At the heart of this site on the target, a CheC-like protein domain-containing protein, is a helical valine on which all the CDR loops of the starting nanobody converge. The structures and binding effects described here are computed predictions, not measurements.

Target: MTTEEIKDKRKEKWLEVIFMIEALGIEKDVVKNALETHIQKLESLKSVLVYEKKFGDIEKVENPMKGVKEAYSQVVEVKLFAKDMFTLVNIVLVYGPSAVEILGPDRKEIALDEVQNLANLLAGVVHQFAAAGAGGIIISPERK

Starting nanobody: EVQLVESGGGLVQAGGSLRLSCVASGINISDHLTAWYRQPPGNERDWVATIYGGLTLYADSVKGRFTVSRDNAKNTLYLQMNSLEPEDTATYYCWDFQEEIWGQGTLVTVSS

A model of the two together, with the target as the first chain:
Amino acid sequence: MTTEEIKDKRKEKWLEVIFMIEALGIEKDVVKNALETHIQKLESLKSVLVYEKKFGDIEKVENPMKGVKEAYSQVVEVKLFAKDMFTLVNIVLVYGPSAVEILGPDRKEIALDEVQNLANLLAGVVHQFAAAGAGGIIISPERK
Amino acid sequence: EVQLVESGGGLVQAGGSLRLSCVASGINISDHLTAWYRQPPGNERDWVATIYGGLTLYADSVKGRFTVSRDNAKNTLYLQMNSLEPEDTATYYCWDFQEEIWGQGTLVTVSS
Repeated sequence: MTTEEIKDKRKEKWLEVIFMIEALGIEKDVVKNALETHIQKLESLKSVLVYEKKFGDIEKVENPMKGVKEAYSQVVEVKLFAKDMFTLVNIVLVYGPSAVEILGPDRKEIALDEVQNLANLLAGVVHQFAAAGAGGIIISPERK
Repeated sequence: EVQLVESGGGLVQAGGSLRLSCVASGINISDHLTAWYRQPPGNERDWVATIYGGLTLYADSVKGRFTVSRDNAKNTLYLQMNSLEPEDTATYYCWDFQEEIWGQGTLVTVSS
């Protein structure tokens, strides 16, 4: 951990968050490699600073979905800073965390256009599920 | 080397249409979150539209008039711009999130 970089990002009001990211697959080695590669790509972003990663044990999962009798799951807990709200939205879309916790800042001024864009993002996601006949419920088959 | 190259900009009358193209190399755009931004003269770069998988998102100012799409076989991102207004005058940029790179931009001028 780079203590000075963490201190700087808090002063710069970067969004400090915890992601839980899960990989699911039929082979242990594939799950492990996919999750590791996934996090390495997240770490390569200039707009993101990852400062802690905790990989959990690979666990067997029974009947994880229709037509699949067993699979393997691995979860990683990732602590990171995202430069701004658009960065946070984009890493959520691309890296698909199953849970997001925002640690700070406690208060942040957000421009009206950022709020509007976030609202349009949510509306767009809901619209696509409604058009598919899901009734406006968002379901990710690769995340719980 | 990852590159994004925009084209299709030009001069168009208000109410007109243009289609912008962004040809990508060094990445497979089908796996990437890509976006269009625009920079009006003397202003900051503004988000216009995003495409990721089947998801398309639009800034409020262009919703209903602009459509983002892609052709995975040509590795090309498109922005169809309809009902253009003078306020749409800007340099339009293609952006890739995963590589955090921009194209060089293509100028769109909408005249009264």

Numbering is sequential along each chain, not by an antibody scheme. The valine is target Val94. Every substitution is made in the binder, on the best design so far, called the parent.

## Trial 1: Gly54Ala

Gly54, in CDR2, grazes target Gln128. Predicted affinity after Gly54Ala is essentially unchanged. Alanine also only grazes Gln128, and although binder Thr56 gains a hydrogen bond to that glutamine, the parent stays.

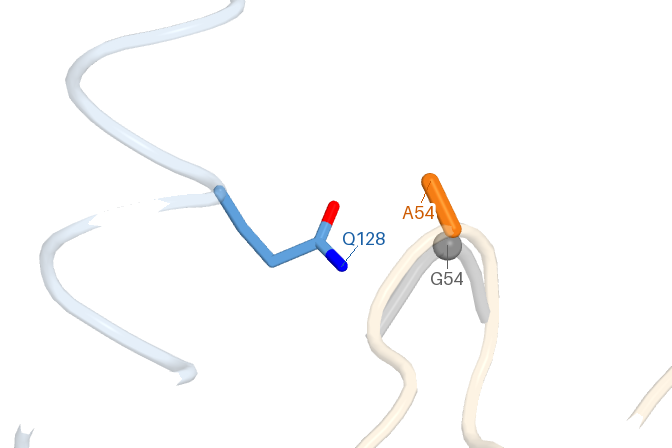
Gly54Ala beside target Gln128, with the old side chain gray, the new one orange and target residues blue. Dashes in these pictures mark polar contacts in a single prediction; the text follows the consensus of the predictions, so the two can differ.

## Trial 2: Thr56Ser and Ala59Thr

In CDR2, Thr56 brushes target Gln128, and Ala59 brushes target Asn117 and Asn120. With both substitutions, the complex is expected to be about as stable as before. The Ser56 backbone hydrogen-bonds to Gln128, and Thr59 to Asn117. Such bonds may merely replace bonds to water. Neither substitution is kept.

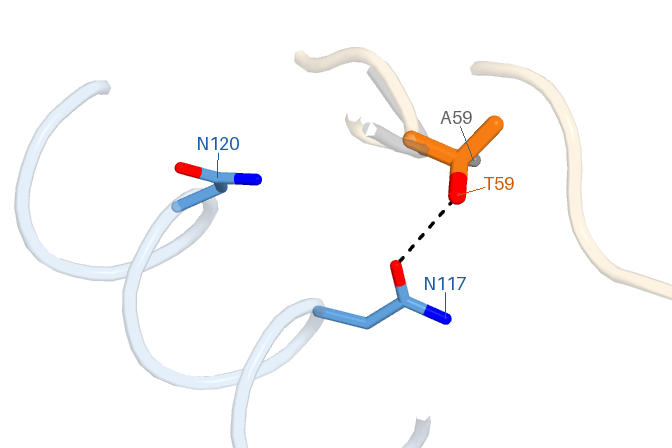
Ala59Thr with target Asn117 and Asn120.

## Trial 3: Leu33Phe and Trp95Asp

Leu33, in CDR1, rests against target Asn90, Leu93 and Val94, while Trp95, in CDR3, just reaches Asn90. Per the model, the pair probably impairs recognition severely. No reliable pose emerges. Crowding by phenylalanine or loss of the tryptophan ring could be responsible, and both substitutions are dropped.

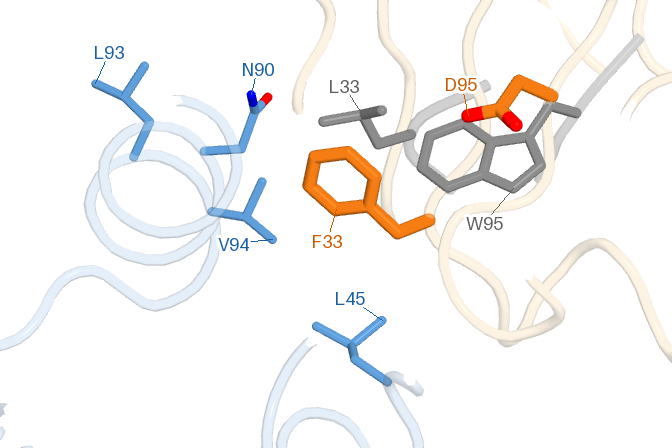
Leu33Phe and Trp95Asp with target Leu45, Asn90, Leu93 and Val94.

## Trial 4: Phe97Tyr

Phe97, in CDR3, nestles among target Leu45, Asn90, Ile91 and Val94. Predicted affinity after Phe97Tyr is sharply reduced, and the parent stands. The binder cannot be placed with confidence, perhaps because this largely nonpolar pocket has no room for an added hydroxyl.

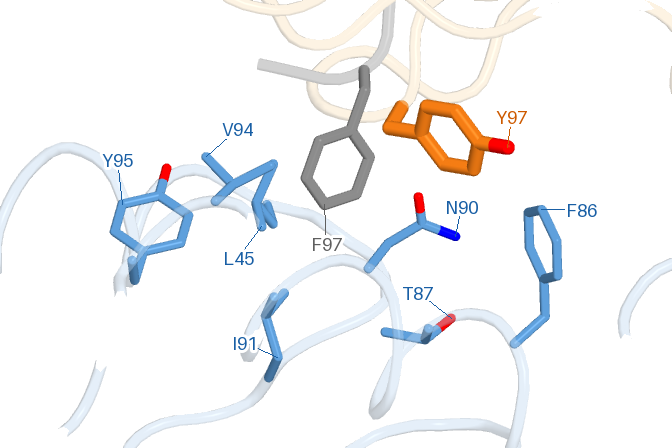
Phe97Tyr with target residues including Leu45, Asn90, Ile91 and Val94.

## Trial 5: Tyr52Arg and Tyr58Ser

In CDR2, Tyr52 covers target Leu93 and Val94, and Tyr58 lightly touches target Asn120. Assuming the binder acquires both substitutions, the modelled complex is far less stable. Its arrangement is uncertain. A charged arginine plausibly suits that greasy patch poorly, but Tyr58Ser may contribute. Both are discarded.

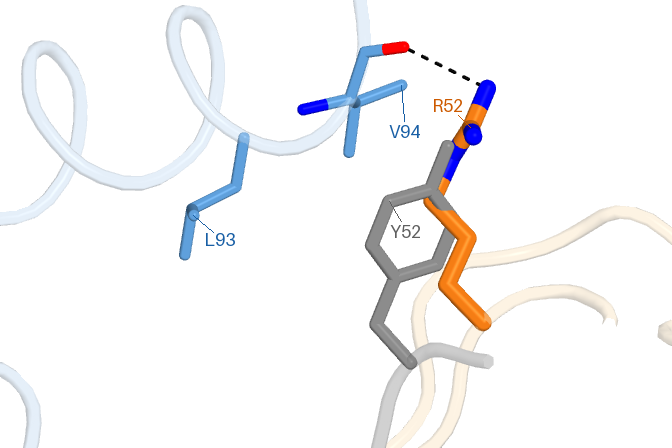
Tyr52Arg with target Leu93 and Val94.

## Trial 6: Phe97Trp

This substitution enlarges the ring lying against target Leu45, Asn90, Ile91 and Val94. The model suggests that Phe97Trp greatly weakens recognition, so phenylalanine stays. Again there is no dependable pose. Together with the tyrosine result, this suggests that the pocket takes nothing larger than phenylalanine.

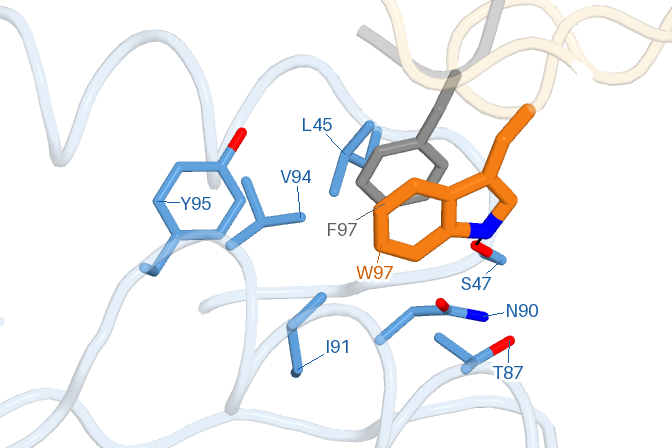
Phe97Trp with target residues including Leu45, Asn90, Ile91 and Val94.

## Trial 7: Trp95Thr

Binder Trp95 makes only glancing contact with target Asn90. Computed affinity after Trp95Thr falls steeply, and the parent is retained. No convincing complex forms, which so slight a contact does not explain. The ring may support the shape of CDR3, and its loss could also account for trial 3.

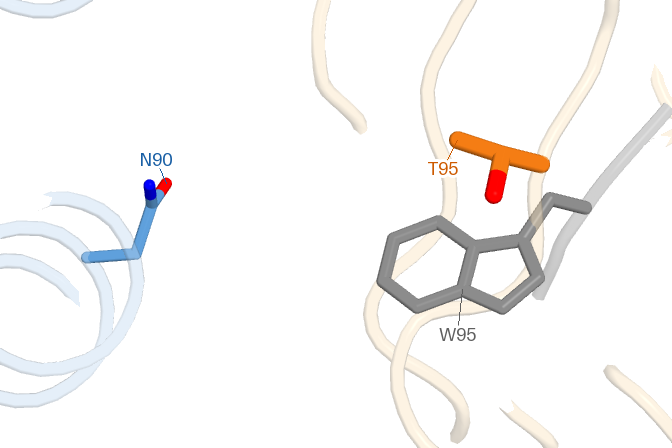
Trp95Thr beside target Asn90.

## Trial 8: Tyr52Leu and Leu55Ile

Tyr52 lies on target Leu93 and Val94, and its CDR2 neighbor Leu55 on target Leu93, Val125 and Gln128. With these substitutions, the complex is predicted to be less stable. The binder shifts: Leu52 scarcely reaches Leu93, and Ile55 keeps only Gln128. Reduced hydrophobic coverage is a likely cause, and neither is carried forward.

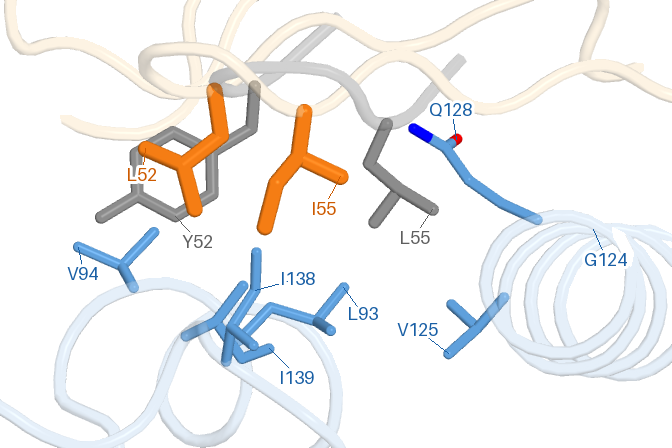
Tyr52Leu and Leu55Ile with target residues including Leu93, Val94, Val125 and Gln128.

## Trial 9: Leu57Pro and Gln98Glu

Leu57, in CDR2, sits against target Leu121 and Gly124, while Gln98, in CDR3, skims target Leu45 and Val94. Per the model, the pair probably enhances recognition, and this design becomes the parent.

Pro57 now lies over Gly124 and Val125 of the target, whereas Glu98 still only skims its neighbors. Binder Tyr37 replaces Trp47 against target Phe86, and binder Tyr52 loses Leu93. Compact proline may fit the flat helix surface at the glycine while stiffening CDR2, but the two substitutions cannot be credited separately.

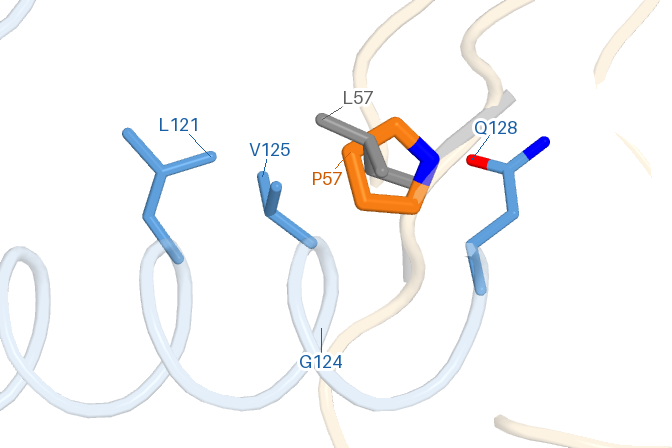
Leu57Pro with target Leu121, Gly124, Val125 and Gln128, the old binder laid onto the new pose.

## Trial 10: Phe97Leu and Glu98Asp

Phe97 occupies the pocket of target Leu45, Asn90, Ile91 and Val94, with Glu98 at its rim. Predicted affinity after both substitutions is improved, and both carry forward.

Leu97 keeps all but Val94. Asp98 settles against Leu45 and forms a backbone-to-backbone hydrogen bond with target Lys46. Binder Asp31 gains a backbone hydrogen bond to target Lys41, while binder Glu100 leaves Leu45 and Lys46 for target Lys83. The smaller side chains may jointly let CDR3 seat more snugly.

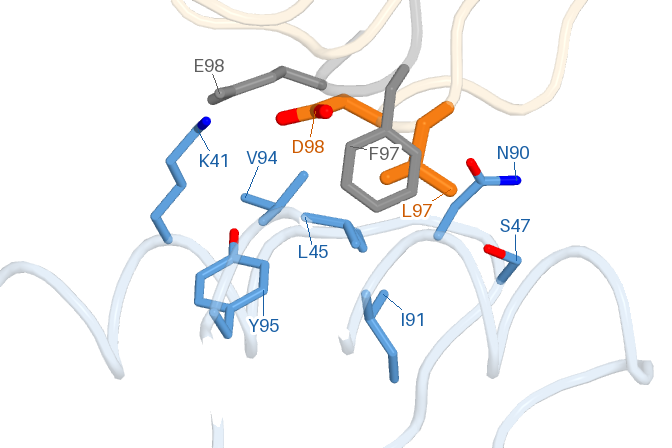
Phe97Leu and Glu98Asp with target residues including Lys41, Leu45, Asn90 and Ile91.

## Trial 11: Leu55Ile

In the current parent, Leu55 bridges target Leu93 and Val125. With Leu55Ile alone, the complex is expected to be less stable, so leucine remains. As in trial 8, isoleucine leans on target Gln128 instead, and here binder Leu97 and Asp98 also lose target Leu45. Branching nearer the backbone seems to keep isoleucine off the hydrophobic patch.

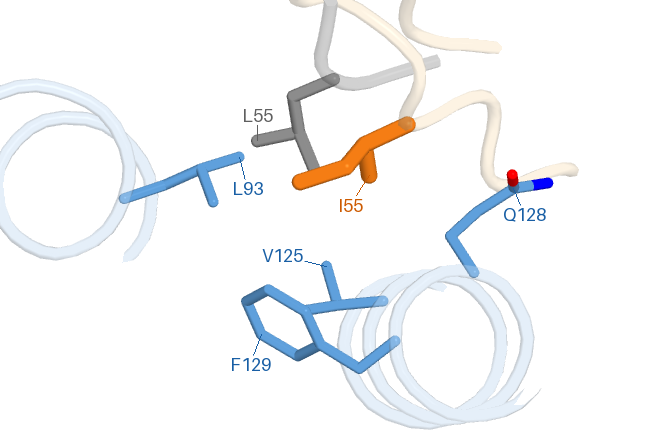
Leu55Ile with target Leu93, Val125, Gln128 and Phe129.

## Trial 12: Glu100Asp

Glu100, in CDR3, contacts target Ser47 and forms a salt bridge with target Lys83, but lies near the target's negative Asp84. In the model, Glu100Asp probably strengthens recognition, giving a new parent. Aspartate keeps Ser47 and the salt bridge without approaching Asp84, so the shorter side chain likely preserves attraction while easing repulsion.

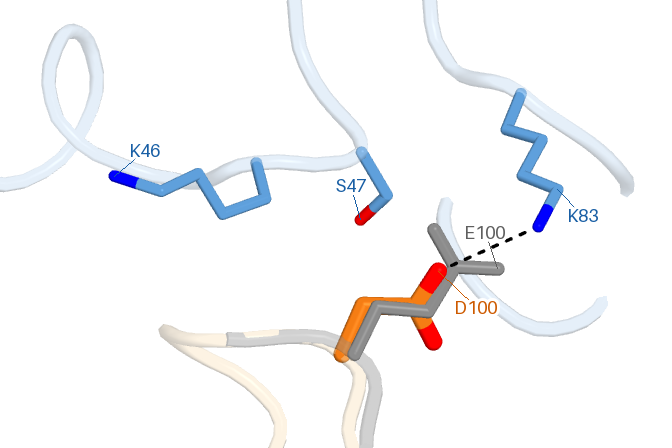
Glu100Asp with target Lys46, Ser47 and Lys83.

## Trial 13: Tyr52Met

Tyr52 now rests on target Val94. Modelled affinity after Tyr52Met is reduced, and tyrosine stays. Methionine contacts target Leu93 instead, binder Leu55 slips off target Val125, and binder Gly54 loses its backbone hydrogen bond to target Gln128. Arginine and leucine also fared poorly here, albeit in pairs, so the rigid ring may hold CDR2 in place.

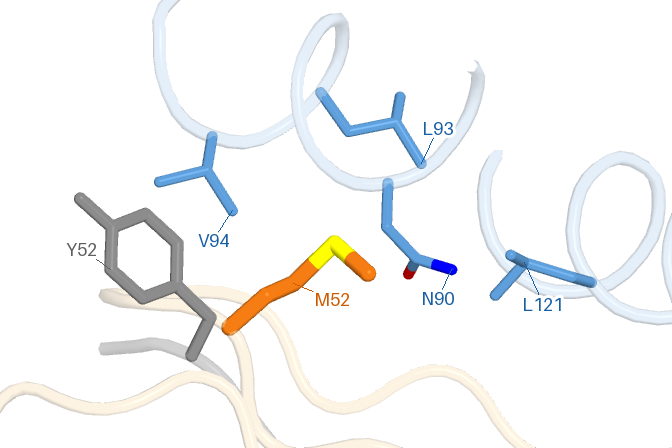
Tyr52Met with target Asn90, Leu93, Val94 and Leu121.

## Trial 14: Pro57Arg

Binder Pro57 lies against target Gly124 and Val125. Assuming the binder acquires Pro57Arg, the computed complex is much less stable, and the substitution is set aside. No trustworthy pose is found. This close-fitting nonpolar spot, which accepts leucine and proline, probably cannot house a long, charged side chain.

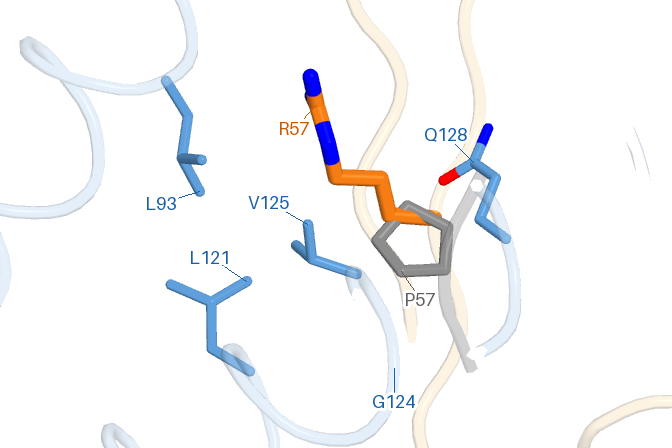
Pro57Arg with target residues including Leu121, Gly124 and Val125.

## Trial 15: Thr56Gln and Asp100Glu

The Thr56 backbone hydrogen-bonds to target Gln128, while Asp100 touches target Ser47 and pairs with Lys83. Per the model, these substitutions probably impair recognition, and the parent stands. Gln56 keeps the backbone bond and Glu100 the salt bridge, but the glutamate again nears target Asp84, and binder Leu55 loses target Val125. Trial 12 points to renewed repulsion, although Thr56Gln may contribute.

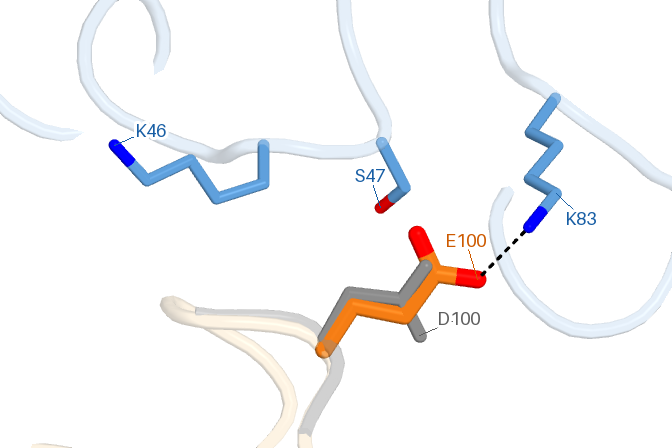
Asp100Glu with target Lys46, Ser47 and Lys83.

## What the target wants

The best design comes from trial 12 and carries Leu57Pro, Phe97Leu, Gln98Asp and Glu100Asp. Its interface is confidently modelled, and it is predicted to bind far better than the start.

Final nanobody: EVQLVESGGGLVQAGGSLRLSCVASGINISDHLTAWYRQPPGNERDWVATIYGGLTPYADSVKGRFTVSRDNAKNTLYLQMNSLEPEDTATYYCWDLDEDIWGQGTLVTVSS

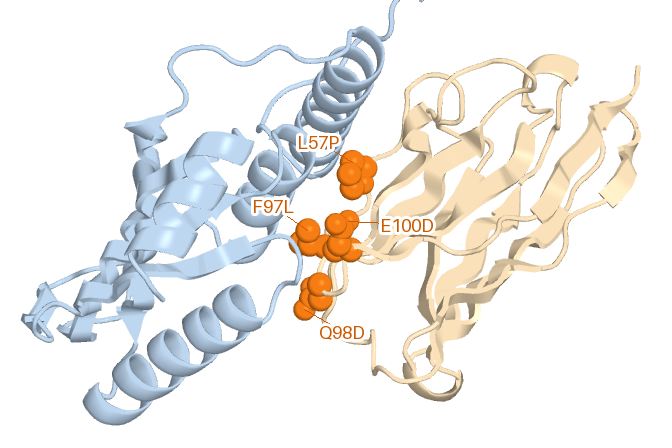
The final complex, with the target pale blue, the binder pale orange and side chains that differ from the start as orange spheres.

The predictions favor close hydrophobic coverage of the target's helices: binder Leu33 and Tyr52 on Val94, Leu55 across Leu93 and Val125, Pro57 over Gly124, and Leu97 against Leu45, Asn90 and Ile91. Binder Trp95 and Tyr37 cover target Phe86, and framework Trp47 lies along target Asn117, Asn120 and Leu121.

Around this core, they favor short acidic side chains, with binder Asp31 and Asp98 pairing with target Lys41, and Asp100 with target Lys83. The CDR2 backbone supplies hydrogen bonds to target Gln128.

In the binder, they disfavor rings larger than phenylalanine at 97, isoleucine at 55, arginine at 57, loss of the aromatic rings at 52 or 95, and an acid at 100 long enough to approach target Asp84.